Mutating a nanobody against an archaeal DNase

The target was a DNase, a DNA-cleaving enzyme, from Archaea. Its binding site consisted mainly of helices and loops, with hydrophobic side chains lying among charged and polar ones.

Target sequence: MEYRSMPYPIIDSHCHLDFPKFNRDREETILRAREAGVVGMVNSGISLKGNRISLELAEKNEDIYVALGLSPDIGRGGEDKEINAILAQIEENAEKAVGIGEAGLDFQDCKTNEERERQTAAFKKVIELAKDLDKPLIVHARQAEAEVLKLVKGVNTVIYHCYSGPVETMREIVDMGYYISLATLVCFSEHHQTLAEAVPLENLLLETDSPFLSPRKGRNEPAFIVDSVPVVAQLKDMEPAEIAKSTTENARRAFSI

Starting nanobody sequence: QVQLQESGGGLVQPGGSLRLSCAASGRISSDELMSWFRQAPGKEREFVATATRKRGFAFYADSVQGRFTVSRDNAKNTVYLQMNSLKPEDTAVYYCAIVSVRDPYERAEYWGQGTQVTVSS

Co-folded model of the target and the binder:
Amino acid sequence: MEYRSMPYPIIDSHCHLDFPKFNRDREETILRAREAGVVGMVNSGISLKGNRISLELAEKNEDIYVALGLSPDIGRGGEDKEINAILAQIEENAEKAVGIGEAGLDFQDCKTNEERERQTAAFKKVIELAKDLDKPLIVHARQAEAEVLKLVKGVNTVIYHCYSGPVETMREIVDMGYYISLATLVCFSEHHQTLAEAVPLENLLLETDSPFLSPRKGRNEPAFIVDSVPVVAQLKDMEPAEIAKSTTENARRAFSI
Amino acid sequence: QVQLQESGGGLVQPGGSLRLSCAASGRISSDELMSWFRQAPGKEREFVATATRKRGFAFYADSVQGRFTVSRDNAKNTVYLQMNSLKPEDTAVYYCAIVSVRDPYERAEYWGQGTQVTVSS
Repeated sequence: MEYRSMPYPIIDSHCHLDFPKFNRDREETILRAREAGVVGMVNSGISLKGNRISLELAEKNEDIYVALGLSPDIGRGGEDKEINAILAQIEENAEKAVGIGEAGLDFQDCKTNEERERQTAAFKKVIELAKDLDKPLIVHARQAEAEVLKLVKGVNTVIYHCYSGPVETMREIVDMGYYISLATLVCFSEHHQTLAEAVPLENLLLETDSPFLSPRKGRNEPAFIVDSVPVVAQLKDMEPAEIAKSTTENARRAFSI
Repeated sequence: QVQLQESGGGLVQPGGSLRLSCAASGRISSDELMSWFRQAPGKEREFVATATRKRGFAFYADSVQGRFTVSRDNAKNTVYLQMNSLKPEDTAVYYCAIVSVRDPYERAEYWGQGTQVTVSS
């Protein structure tokens, strides 16, 4: 197996190792990632419990970095008390985190304007916290990519995780100096392959979004990020080593790691 | 909403070759793939191979890697499976399927009728 004998240092910019789907083999999953050449994993919490587990993972593992977030689901439908508790948790633990997120807007899941307004209000509170703490903001945007961009202006560093939106909006994001992260979905999706061709290399990050979007049968995991590298390399007419190096350097710059 | 028609199955000796075809009628969305699955007697259907529409990236099950080649003719809306070095273990009904790019290995939205491949001396 070629990837077993030639690990390129690579960073998975977005994963959810805190999710219950990893409870039975989380440690082994991390070891497989290291064997595959993954030198860093940015684990994004989305809830009070998920953020706590993610902080613990980063404490125990020098190559796991934590982002502390508030999911669009909780922003849409959560109690104010829960939202405020998550915001307080983020502020209290910010020095341990490389970023704030995942947070954002998912208008695919909002059925009413009221739901969109609640979700937007929660997201604005996360944005203000990211500005106040001067931390990178990791955003979720679904059917809301341009709306997110309007809201995040003024944040120094923004990462659109698992970007799936239009090429034109991606150009606007890049023009702001922000990052586009492509998930392992790039292996199969014509649209994401078009995004990979179009995004400037200096703005590109790679991620798995584990446990979701597996490029292999079964559950996704950070080790499988290596499957995206040859695909992106071919799409950009570049060597795989160059893609791995550049996206790793971009992630280190974006997250100050 | 899409109709899939497989052809090219048959009886072949171990070490032989077959070429399967699957023609699609109707529109396949940009977030879907045409894929090959197979079902051996007494077993679950399993993924075999797929190719992306525009750029032709190909992905294979471990059991067929290096022996099978998937390709597309986009003008004819047709996917092919060239099967070389066939083994008795490749004996199965081979299905063409439409799958989501988000979960291409597990379940399909649409299935063809299938074509029998039998590898036997």

All structures and outcomes here were computed, not measured in an assay. Residues are numbered sequentially along each chain, not by an antibody scheme.

In the starting model, all three binding loops converged on target F188: L33 from CDR1, T52 and F59 from CDR2, and V101, P104 and Y105 from CDR3. CDR2 also reached the target's acidic E190 and E197 and the helical surface around V231 and L235.

Round 1. L33→E was predicted to bind far more weakly than the running best, at this point the starting design. In CDR1, L33 had rested against target F188, and the variant could not be placed reliably on the target. A carboxylate is costly to bury beside an aromatic ring, which probably explained the loss.

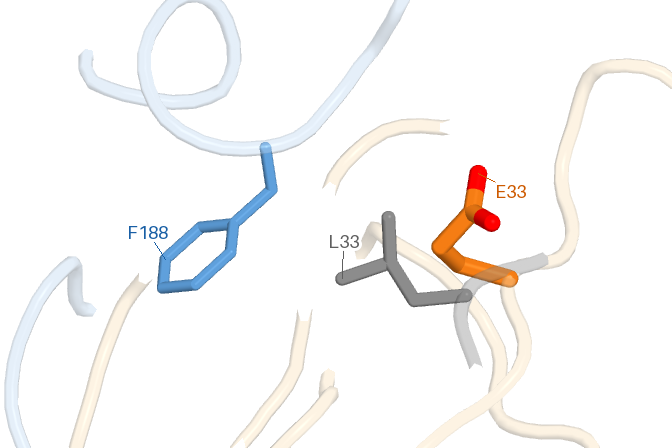
L33→E beside target F188, with the old side chain in gray, the new one in orange and the target in blue. Each close-up shows one of several predicted models, with close polar atoms joined by dashes; the description keeps to bonds found in a majority of the models.

Round 2. The predicted outcome of S30→R + R53→L + V101→L was a large loss of binding. Binder S30 had made no stable contact, but R53 had formed a salt bridge with target E190, and V101 had fitted against target L185, F188 and S189. No dependable binding geometry emerged. Losing the charge pair or crowding the valine's space could have been responsible, but the mutations were not separated.

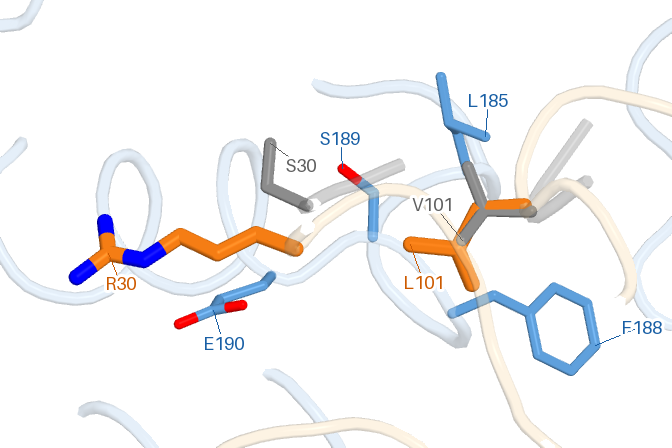
V101→L and S30→R, superimposed on the earlier design's pose, with target L185, F188, S189 and E190.

Round 3. With S30→Y + R55→E + F57→Y on the binder, computed binding fell sharply. In CDR2, R55 had paired with target E197, and F57 had lain across target Q193, V231, Q234 and L235. The glutamate may have repelled E197, or the hydroxyl at position 57 may have been hard to accommodate. With simultaneous changes and no trustworthy model of the complex, the cause remained open.

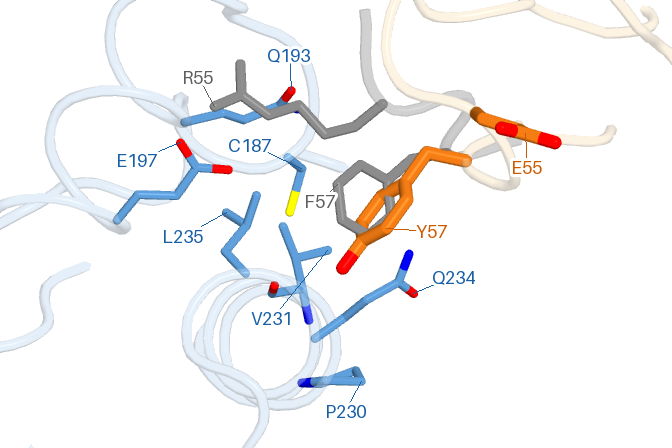
F57→Y and R55→E, superimposed on the earlier design's pose, near target Q193, E197, V231, Q234 and L235.

Round 4. Carrying F59→M, the binder was expected to attach far less firmly. The CDR2 phenylalanine had pressed against target C187 and F188, whereas the variant found no convincing position. Methionine is also hydrophobic, so the result suggested a need for the ring's flat, rigid shape.

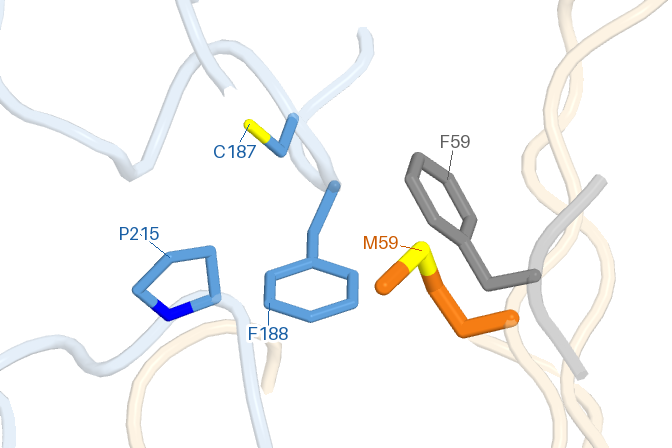
F59→M with target C187, F188 and P215.

Round 5. The predicted affinity conferred by K54→Q + F57→V + R102→L trailed far behind that of the running best. Binder K54 had touched target E190, while R102 had leaned on target L185 and L213, close to the like-charged R142. The variant's placement was uncertain. Any relief of repulsion was apparently outweighed, perhaps by removal of the broad F57 ring from the target's helices.

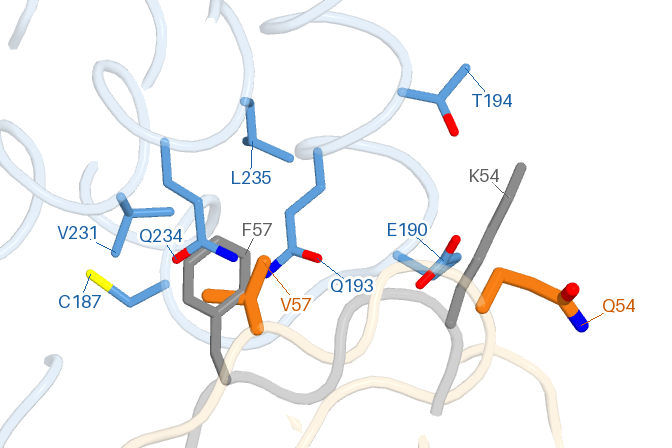
F57→V and K54→Q near target E190, Q193, V231, Q234 and L235.

Round 6. E32→Y within CDR1 was predicted to favor binding. Neither residue held a stable contact with the target, but binder K54 gained contact with target Q193 and a salt bridge with E197. The benefit therefore seemed indirect, possibly arising from altered loop conformation or less negative charge near an acidic surface. This variant became the running best.

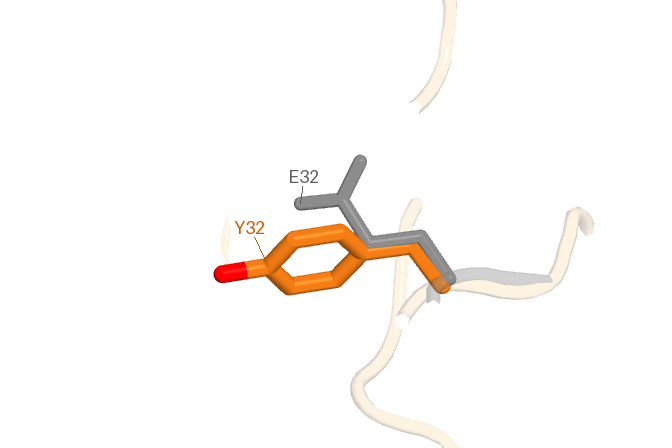
E32→Y, with no target residue near enough to be drawn.

Round 7. S29→G was modelled as weaker than the running best. Position 29 in CDR1 had no lasting target contact in either form, yet binder K54 lost its packing against target E197 and L235, and R55 lost a hydrogen bond to the target's Q234 backbone. Glycine may have loosened the loops, and the mutation was dropped.

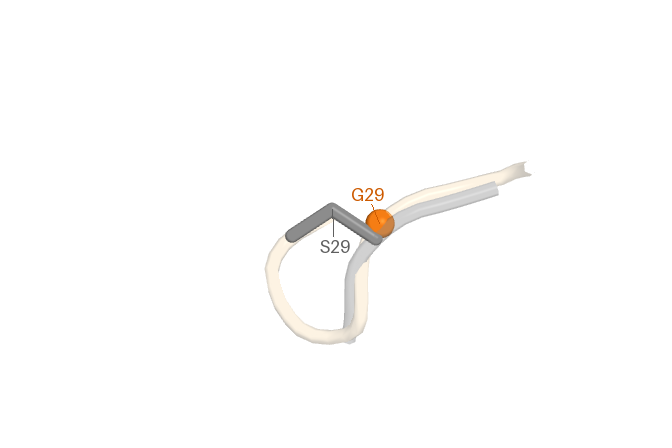
S29→G, with no target residue close enough to show.

Round 8. The computed outcome of T52→W was a large loss of binding. The small CDR2 threonine had sat against target F188, and its replacement left no reliable docked arrangement. Tryptophan was probably too bulky for a space shared with so many other side chains.

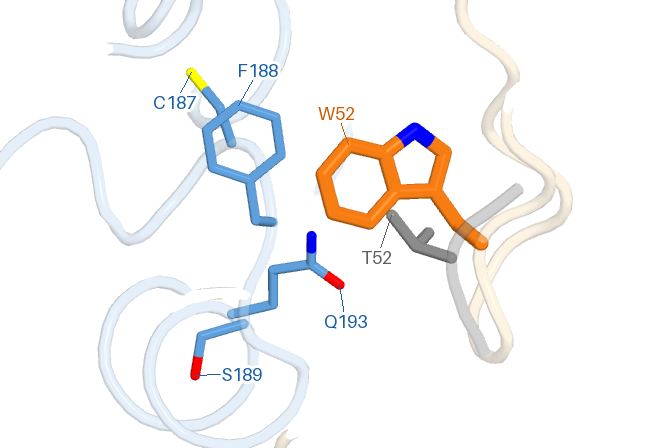
T52→W with target C187, F188, S189 and Q193.

Round 9. With F57→M on the binder, predicted binding went down. Methionine preserved the contacts with target V231, Q234 and L235 but missed Q193, and binder K54 lost touch with target L235. A flexible chain appeared to replace the ring only in part.

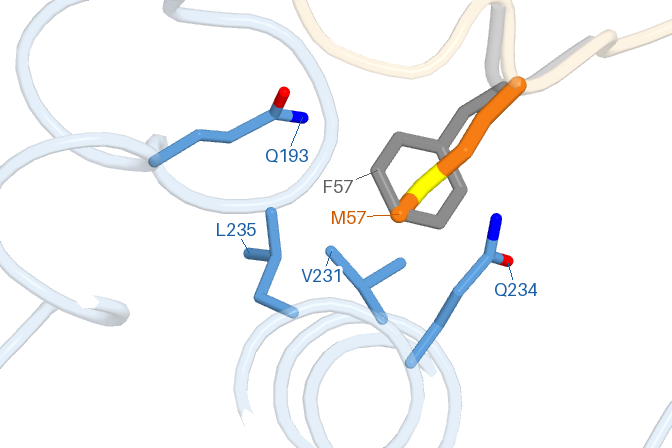
F57→M with target Q193, V231, Q234 and L235.

Round 10. Carrying K54→V + Y105→I + E106→D, the binder was expected to attach about as firmly as before. Binder V54 gave up the salt bridge with target E197, R53 lost its own with E190, and I105 kept target R216 and K217 but no longer reached F188 or P215. In exchange, D106 hydrogen-bonded to the target's G218 backbone, binder T50 met F188, and CDR2 formed backbone-mediated hydrogen bonds with E190. Gains and losses seemingly cancelled, and the running best was unchanged.

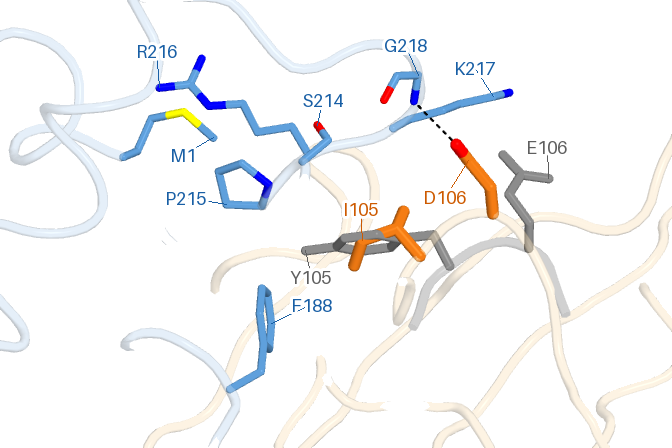
Y105→I and E106→D near target F188, P215, R216, K217 and G218.

Round 11. The modelled affinity with R53→G trailed that of the running best. The arginine's salt bridge with target E190 disappeared, and glycine offered no stable contact in its place. Binder K54 also lost its pairing with target E197. New hydrogen bonds from binder R55 to target E190 and T194 apparently did not compensate.

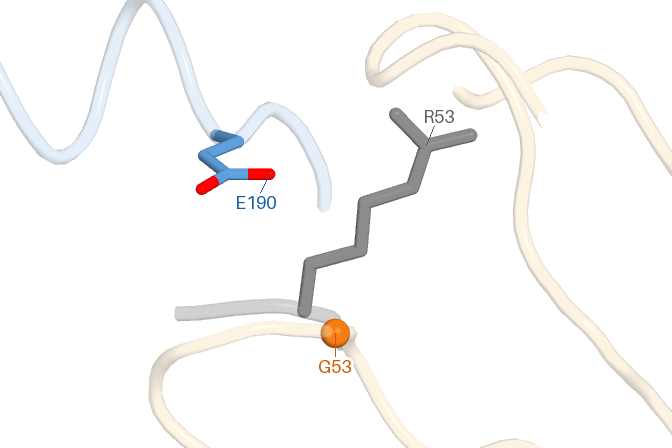
R53→G beside target E190.

Round 12. L33→Y within CDR1 was predicted to disfavor binding strongly. Leucine had contacted target F188, and the tyrosine variant could not be docked with confidence. Together with round 1, this suggested that the position needed a nonpolar side chain of moderate size.

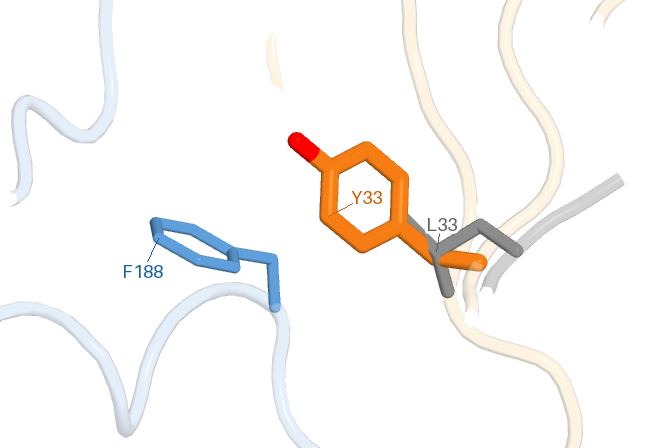
L33→Y beside target F188.

Round 13. R55→G was computed to bind more strongly than the running best. The arginine had formed salt bridges with target E197 and D237 and hydrogen bonds to the backbone of Q234 and L235. Glycine simply hydrogen-bonded to Q234 through its own backbone. These contacts did not explain the gain, although glycine may have eased the CDR2 turn. The mutation was carried forward with E32→Y.

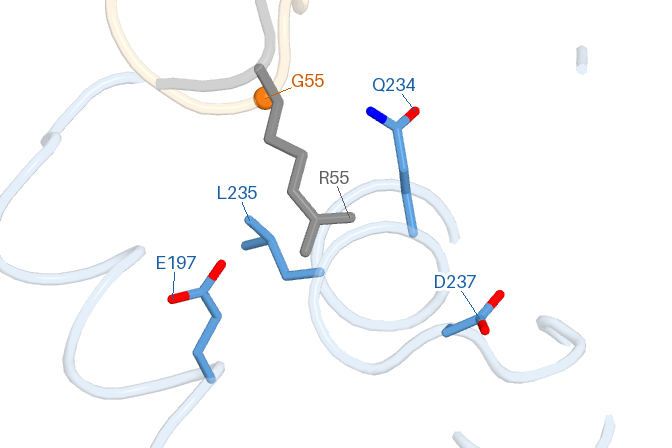
R55→G with target E197, Q234, L235 and D237.

Round 14. The predicted outcome of S29→G, repeated on the new running best, was no real change in binding. Again neither residue engaged the target, and the mutation was not kept. Its earlier penalty may have depended on contacts involving binder R55, which was now absent.

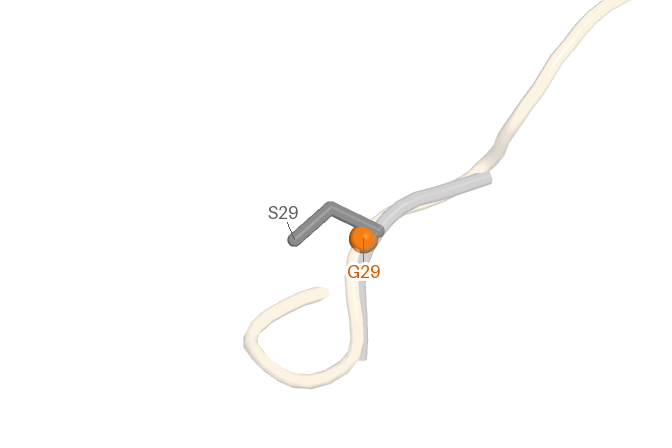
S29→G, with no target residue within drawing range.

Round 15. With A58→T + V99→T + A108→V on the binder, modelled binding went up. Position 58 in CDR2 and positions 99 and 108 in CDR3 had no persistent target contact before or after. However, binder D31 gained hydrogen bonds to target S189 and the E190 backbone, while binder E106 lost contact with target K217. The mutations may have repositioned the loops, though none could be credited alone. All three joined the running best.

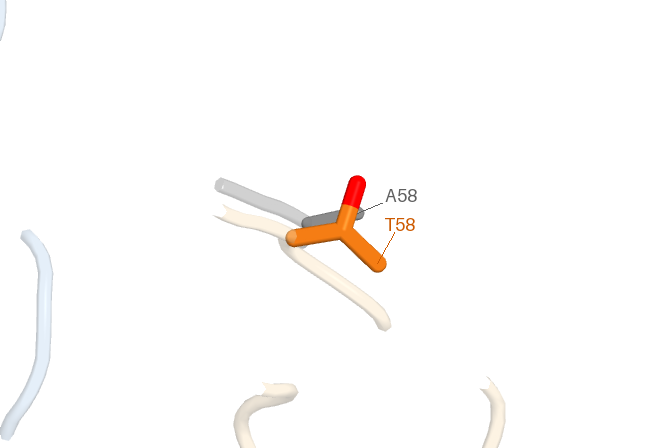
A58→T, with no target residue near enough to appear.

Round 16. Carrying F57→I, the binder was expected to attach much less firmly. Phenylalanine had spanned target Q193, V231, Q234 and L235, but isoleucine reached only V231, and binder D31 lost its hydrogen bonds to target S189 and E190. The short, branched side chain seemed to cover this surface even less well than methionine had, and it was discarded.

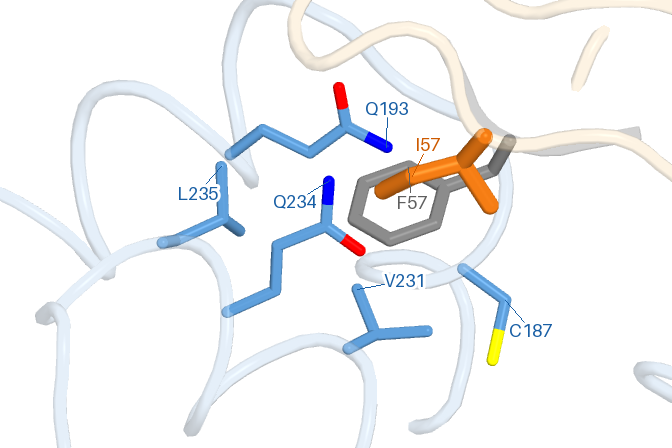
F57→I with target C187, Q193, V231, Q234 and L235.

The best design overall came from round 15 and carried E32→Y + R55→G + A58→T + V99→T + A108→V. It was predicted to bind far better than the starting nanobody, and its interface was modelled with confidence.

Final sequence: QVQLQESGGGLVQPGGSLRLSCAASGRISSDYLMSWFRQAPGKEREFVATATRKGGFTFYADSVQGRFTVSRDNAKNTVYLQMNSLKPEDTAVYYCAITSVRDPYERVEYWGQGTQVTVSS

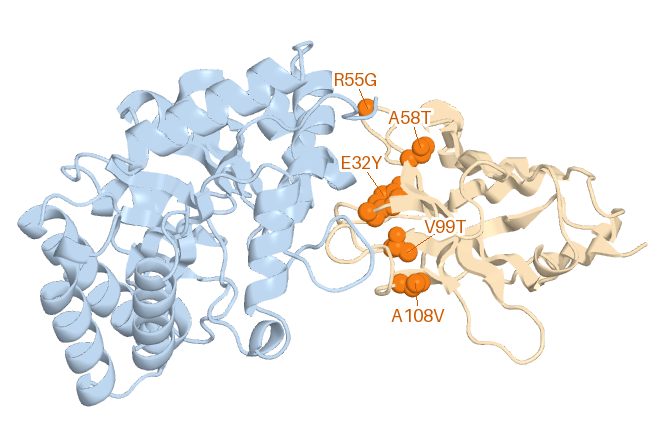
The final complex, with the target in pale blue, the binder in pale orange and the side chains that differ from the start as orange spheres.

For this target, the predictions favored a closely fitted, largely hydrophobic collar around target F188, built from binder L33, T52, F59, V101, P104 and Y105. They preferred a medium aliphatic residue at 33, a small one at 52 and phenylalanine at 59, with another phenylalanine at 57 spanning the target's helices. At the polar edge, they favored a positive binder R53 opposite target E190, accompanied by hydrogen bonds from binder D31. Binder K54 and Y105 were replaceable, at least in one combination.

The changes to avoid were charge or added bulk at 33, bulk at 52, glycine at 53, and loss of the ring at 57 or 59. The predicted gains came from preserving that core, placing glycine at 55 and adjusting loop residues that made no direct contact with the target.